# Side-chain edits in a nanobody against a bacterial DUF503 protein

The target was a bacterial DUF503 domain-containing protein.

Target sequence: MKCCLGLLTVELHFGESRSLKDRRRIMNSVKERIRQRFNVSVAEADFGDVWQRGGLIISGAAVTPAAVEQCFRSLLSFLEEDPRILVISPQIRYYE

Starting nanobody, numbered sequentially like the target: QVQLQESGGGLVQAGGSLRLSCATSTHDLSRFNMAWFRQAPGKEREFVAVLKAIGGSTDYANSVKNRFTISRDNAKNTVYLQMNSLKPEDTAVYYCAAQGRRVRLSPDGNSFNWGQGTQVTVSS

Every structure and effect on binding described here came from computation, not experiment.

Candidate 1. Lysine stood in place of the binder's Arg102, which grazed target Glu80, and tryptophan in place of Ser106, whose backbone hydrogen-bonded to that of target Ile92. In the prediction, the pair seemed to hurt binding badly. No reliable pose emerged. An indole may have been too bulky beside the target's strand, but neither edit was tested alone.

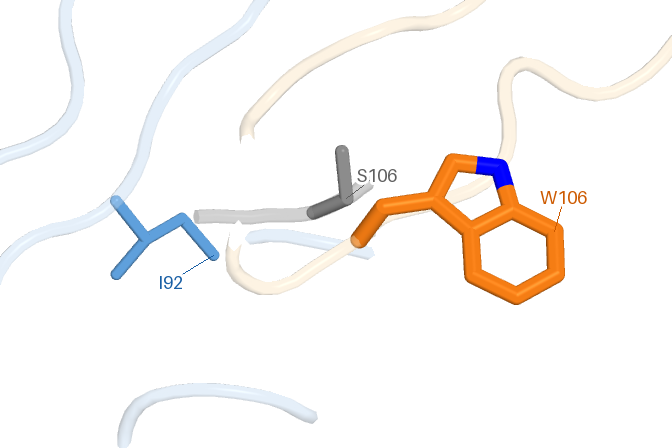
Tryptophan in place of Ser106 near target Ile92, with the old side chain gray, the new orange and the target blue. Only one of the repeated predictions is pictured each time, with dashes for its possible hydrogen bonds; the discussion ignores those that don't recur across predictions.

Candidate 2. Histidine went in place of Asp59 in CDR2, which hydrogen-bonded to target Gly15, and methionine in place of Leu105 in CDR3, which lay against target Phe72, Leu76, Pro90 and Ile92. The predicted outcome was a gain in binding, making this the parent sequence for subsequent edits. His59 packed against target Gly15 and Ile85 and bonded to the Pro83 backbone. Met105 traded Pro90 for Leu8 and Arg73, while binder Ser106 added a backbone bond to target Pro90. Either the ring's added packing or methionine's flexible reach could have been responsible.

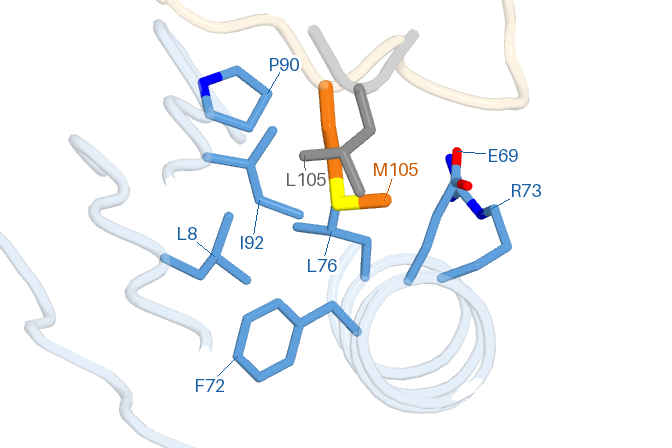
Methionine in place of Leu105 among target Leu8, Phe72, Arg73, Leu76 and Ile92.

Candidate 3. Leucine was put in place of Asn33 in CDR1 and tryptophan in place of Ser57 in CDR2; the old residues brushed target Leu86 and Pro83, respectively. The combination was predicted to be strongly unfavorable for binding. The complex could not be modelled with confidence, perhaps because one of these small polar sites could not accept a larger hydrophobe.

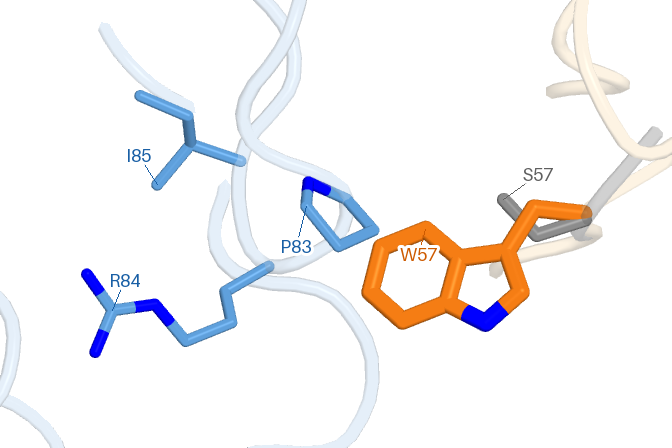
Tryptophan in place of Ser57, overlaid on the parent pose near target Pro83, Arg84 and Ile85.

Candidate 4. The only edit was threonine in place of Asn33, which lightly touched target Leu86. As modelled, it appeared to compromise binding. Threonine kept that light touch, and binder Ser111 even gained a hydrogen bond to the backbone of target Ser89, so the contacts did not explain the loss.

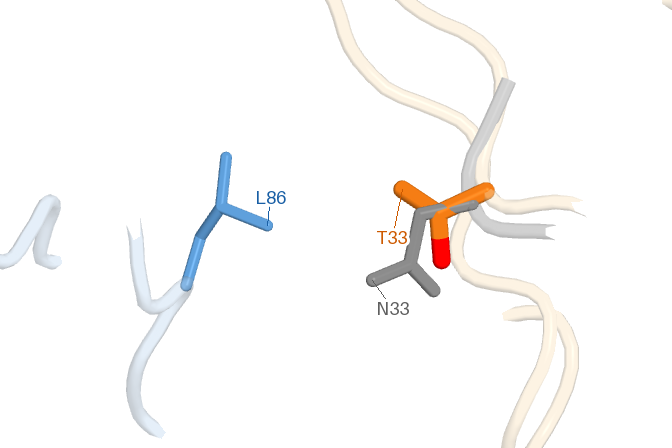
Threonine in place of Asn33 beside target Leu86.

Candidate 5. Tyrosine was introduced in place of both Arg101, at the fringe of target Glu80, and Met105, nestled among target Leu8, Phe72, Arg73, Leu76 and Ile92. Against the parent sequence, predicted binding was judged far worse. No dependable pose was found. A rigid, hydroxyl-bearing ring may have fitted the methionine site poorly, although losing arginine's charge could also have mattered.

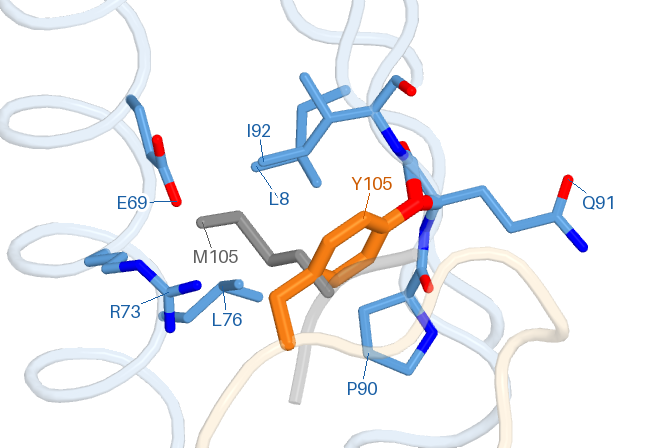
Tyrosine in place of Met105 near target Leu8, Arg73, Leu76 and Ile92.

Candidate 6. Alanine stood in place of Val103, which packed against target Glu80 and Pro90 and hydrogen-bonded through its backbone to Arg73 and Glu80. Leucine returned in place of Met105 in the largely hydrophobic patch. With these edits, we saw looser predicted binding. Ala103 only skimmed target Arg73 and Leu76, Leu105 missed Leu8, and binder Ser106 lost its bond to Pro90. Reduced packing probably outweighed a new backbone bond from binder Asp108 to target Gln91.

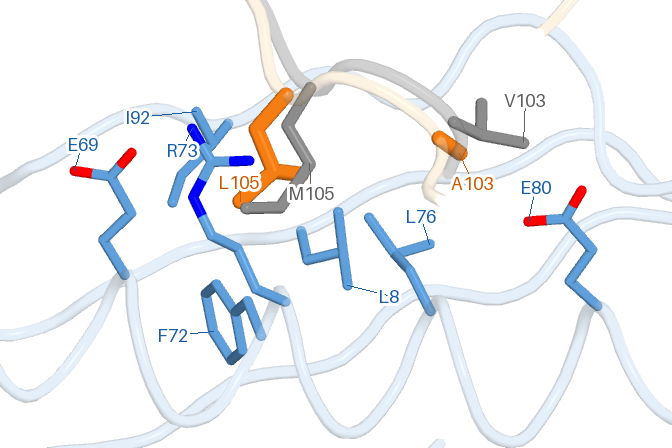
Alanine in place of Val103 and leucine in place of Met105, with target Leu8, Leu76, Glu80 and Ile92.

Candidate 7. Leucine went in place of Ile54 and tyrosine in place of Phe112, residues in marginal contact with target Glu81 and Ile88, respectively. The pair seemed to hurt modelled binding severely. Leu54 packed against Glu81, but Tyr112 made no stable contact, and binder Gln99 lost its hydrogen bond to the backbone of target Val87. The added hydroxyl may have disturbed the base of CDR3.

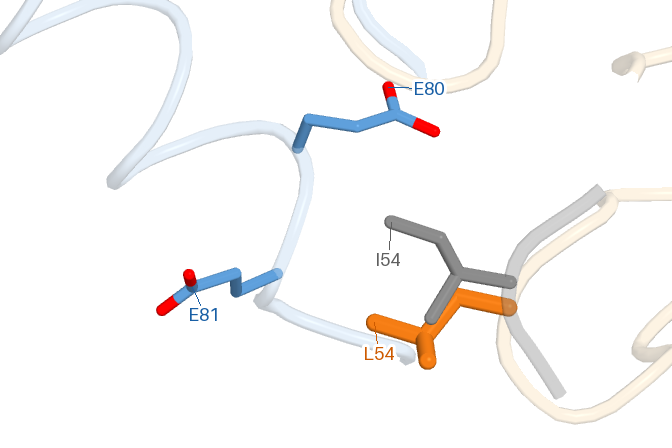
Leucine in place of Ile54 near target Glu80 and Glu81.

Candidate 8. Threonine was put in place of Ser57, which brushed target Pro83, and lysine in place of Arg104, which brushed target Arg73 and Pro90. The computed outcome was a gain in binding, and both edits entered the parent sequence. Thr57 still grazed Pro83, while Lys104 grazed only Pro90. Less repulsion from Arg73 was a possible reason, but such faint contacts explained little.

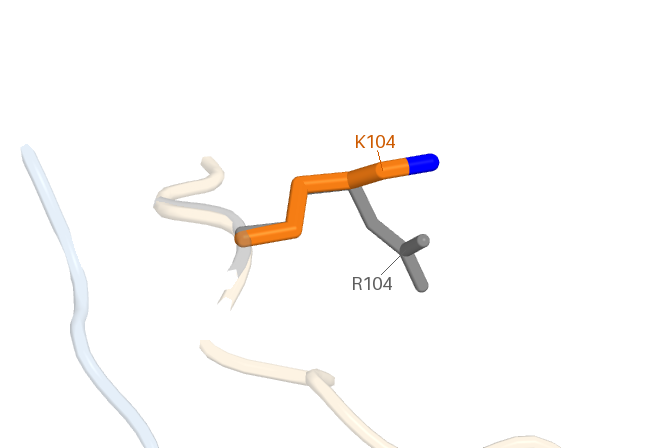
Lysine in place of Arg104, with no target residue close enough to be drawn.

Candidate 9. Phenylalanine stood in place of Val103, which rested against target Glu80, Val87 and Pro90, and asparagine in place of Asp108, which just reached target Gln91. Together they were unfavorable for predicted binding. Phe103 added packing with Leu76 but lost the backbone bond to Glu80. Despite some new contacts elsewhere, binder Met105 lost target Leu8 and Ser106 lost its bond to Pro90, suggesting that the ring displaced the loop.

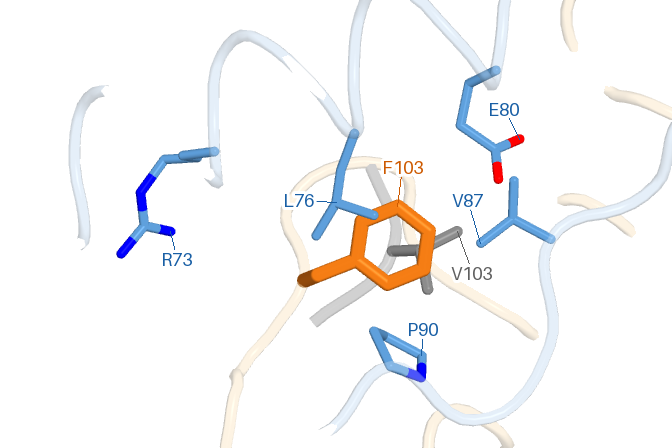
Phenylalanine in place of Val103 among target Leu76, Glu80, Val87 and Pro90.

Candidate 10. Asparagine alone went in place of Val103, the residue lying on target Glu80, Val87 and Pro90. In the model, this appeared to compromise binding greatly. Asn103 merely grazed target Leu76, binder Met105 lost Leu8, and Ser106 lost both backbone bonds. A polar amide apparently could not supply the hydrophobic packing that held the neighboring residues in position.

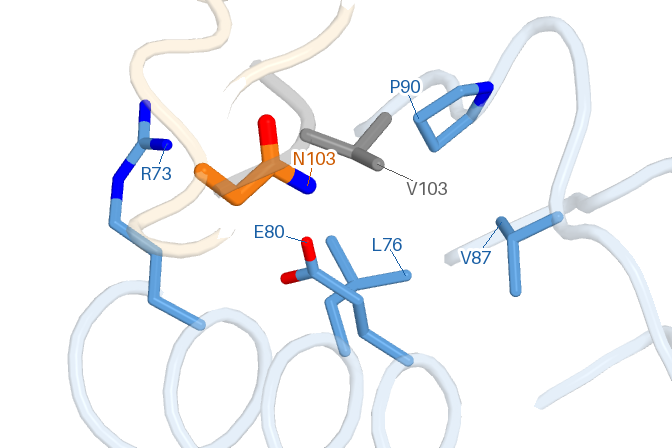
Asparagine in place of Val103 near target Leu76, Glu80, Val87 and Pro90.

Candidate 11. Leucine was introduced in place of Gly109 in CDR3, which skirted target Ser89, Pro90 and Gln91. Predicted binding was judged much worse than for the parent sequence. No trustworthy pose remained. Glycine takes little room and permits unusual backbone angles, and the loop may have needed either property.

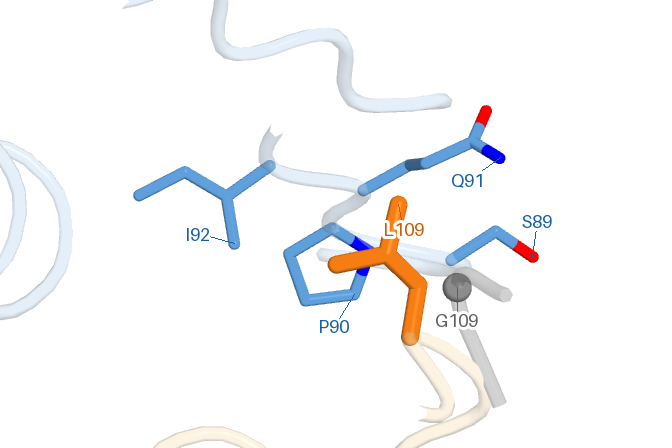
Leucine in place of Gly109, overlaid on the parent pose beside target Ser89, Pro90 and Gln91.

Candidate 12. Glycine stood in place of Ser106, whose backbone paired with target Pro90 and Ile92, and aspartate in place of Gly109, beside the same stretch. What followed was far looser predicted binding, with no convincing pose. Gly106 may have made the paired segment too flexible, or removing Gly109 may again have sufficed.

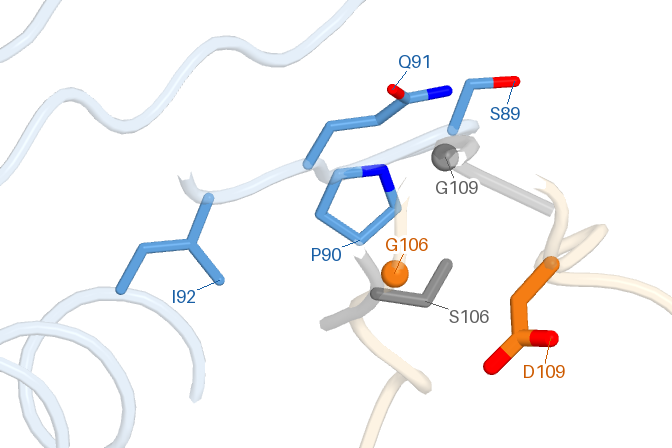
Glycine in place of Ser106 and aspartate in place of Gly109, along target Ser89 to Ile92.

Candidate 13. Lysine went in place of Val103, which contacted target Arg73, Glu80, Val87 and Pro90, and threonine in place of the backbone-paired Ser106. These edits seemed to hurt predicted binding greatly. The binder could not be placed reliably. A charge on a partly nonpolar surface was a plausible cause, but threonine's branching could not be excluded.

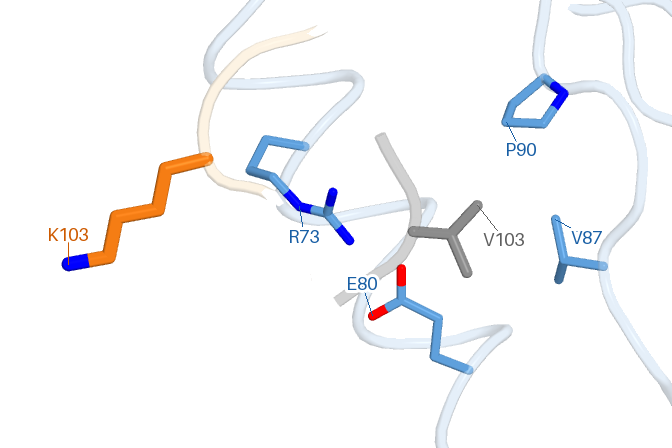
Lysine in place of Val103, overlaid on the parent pose near target Arg73, Glu80, Val87 and Pro90.

Candidate 14. Isoleucine was put in place of Val103, which packed against target Glu80, Val87 and Pro90 and made backbone bonds to Arg73 and Glu80. The predicted outcome was a gain in binding, and the edit joined the parent sequence. Ile103 retained only the packing with Glu80 and Val87. However, binder Met105 added target Glu69 and Pro90, and Asn33 hydrogen-bonded to Glu80. A slightly larger branched hydrophobe probably seated the loop better.

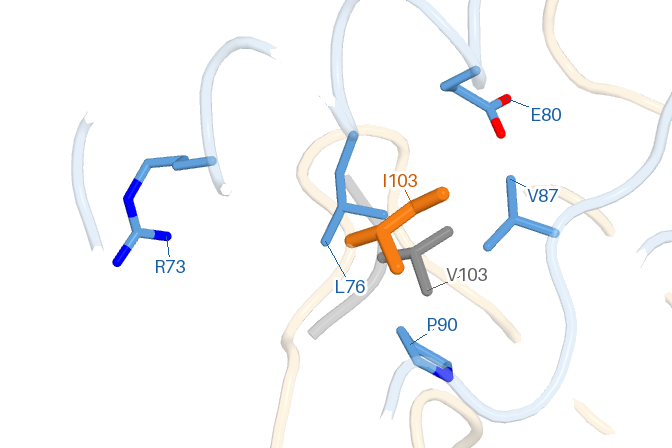
Isoleucine in place of Val103 near target Leu76, Glu80, Val87 and Pro90.

Candidate 15. Glutamate stood in place of Ser106, which was bonded backbone to backbone with target Pro90 and Ile92. The edit was computed to be unfavorable for binding. Both bonds survived, but binder Met105 lost contact with Pro90. The longer, charged side chain may have shifted its neighbor.

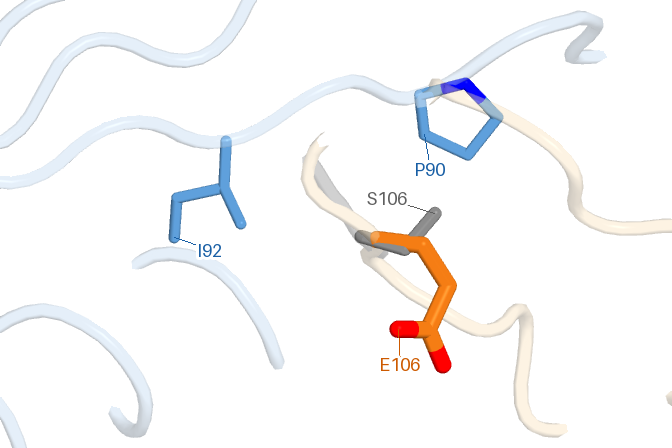
Glutamate in place of Ser106 beside target Pro90 and Ile92.

Candidate 16. Threonine went in place of Asp28 in CDR1, which had no stable target contact, and valine in place of Ile54, which lay against target Glu81. In the prediction, the pair appeared to be neutral, and it was not carried forward. Thr28 stayed clear of the target and Val54 still met Glu81, so the missing carbon probably mattered little.

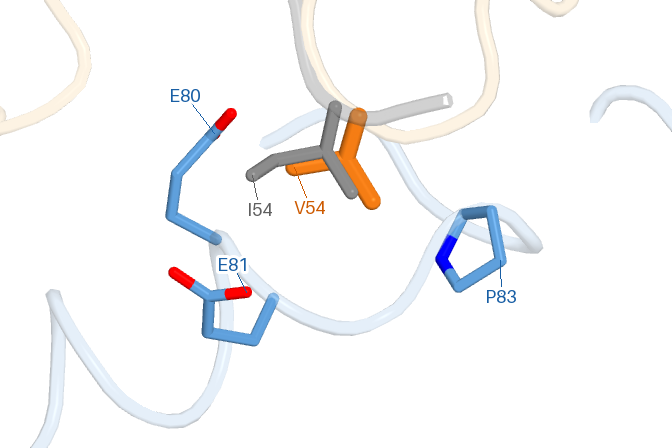
Valine in place of Ile54 near target Glu80, Glu81 and Pro83.

Candidate 17. Aspartate was introduced in place of Lys52, which hydrogen-bonded to the backbone of target Asp82 and Ile85, and arginine in place of Pro107, whose backbone bonded to target Gln91. Modelled binding was judged far worse, and no credible pose formed. Aspartate could not replace lysine as a donor to backbone carbonyls, and losing proline may have loosened CDR3; either could have been decisive.

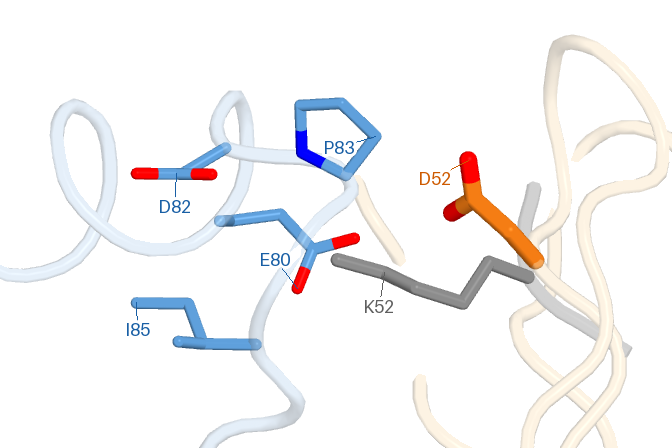
Aspartate in place of Lys52, overlaid on the parent pose near target Glu80, Asp82 and Ile85.

Candidate 18. Serine stood in place of Gly109, which bordered target Ser89 to Gln91, and leucine in place of Phe112, which grazed target Val87. With both, we saw much looser predicted binding and no well-defined pose. Even a small side chain at 109 may have been too much, though Phe112 might also have supported the loop.

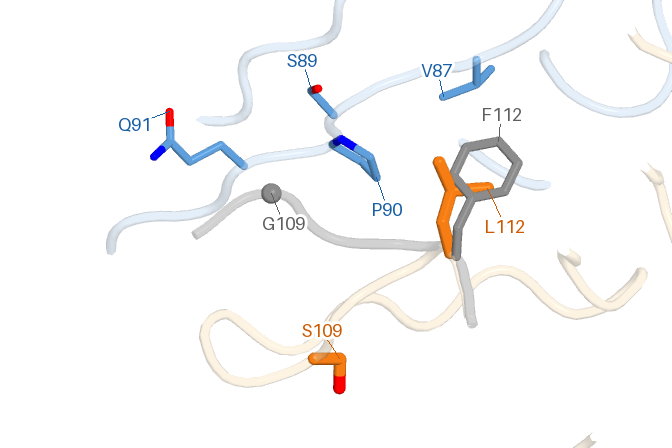
Serine in place of Gly109 and leucine in place of Phe112, near target Val87, Ser89, Pro90 and Gln91.

The best design was candidate 14, carrying Thr57, His59, Ile103, Lys104 and Met105. It had a confidently modelled interface and was predicted to bind far better than the starting nanobody.

Final sequence: QVQLQESGGGLVQAGGSLRLSCATSTHDLSRFNMAWFRQAPGKEREFVAVLKAIGGTTHYANSVKNRFTISRDNAKNTVYLQMNSLKPEDTAVYYCAAQGRRIKMSPDGNSFNWGQGTQVTVSS

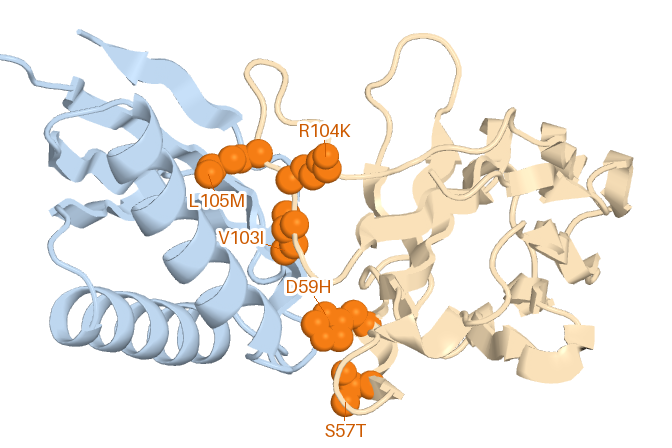
The final complex, with the target pale blue, the binder pale orange and the edited side chains as orange spheres.

The predictions favored a CDR3 that combined hydrophobic packing with backbone pairing. At binder position 103, against target Glu80 and Val87, they preferred a medium, branched hydrophobe, best isoleucine. Flexible Met105 covered the patch around target Leu8, Phe72, Leu76 and Ile92, small Ser106 paired with Pro90 and Ile92, and Pro107 bonded to Gln91. In CDR2, Lys52 and His59 supplied hydrogen bonds to the target backbone, although His59, like Met105, was never tested alone. Binder Asn33, Phe47 and Val50 covered target Leu86, and framework Asn62 met Trp51 and Gln52.

The predictions disfavored a polar residue at 103, glutamate at 106, threonine at 33 and leucine at 109. Paired edits also counselled caution over aromatic rings at 103, 105 or 106, and over any replacement of Lys52, Pro107, Gly109 or Phe112, even though the last two hardly met the target.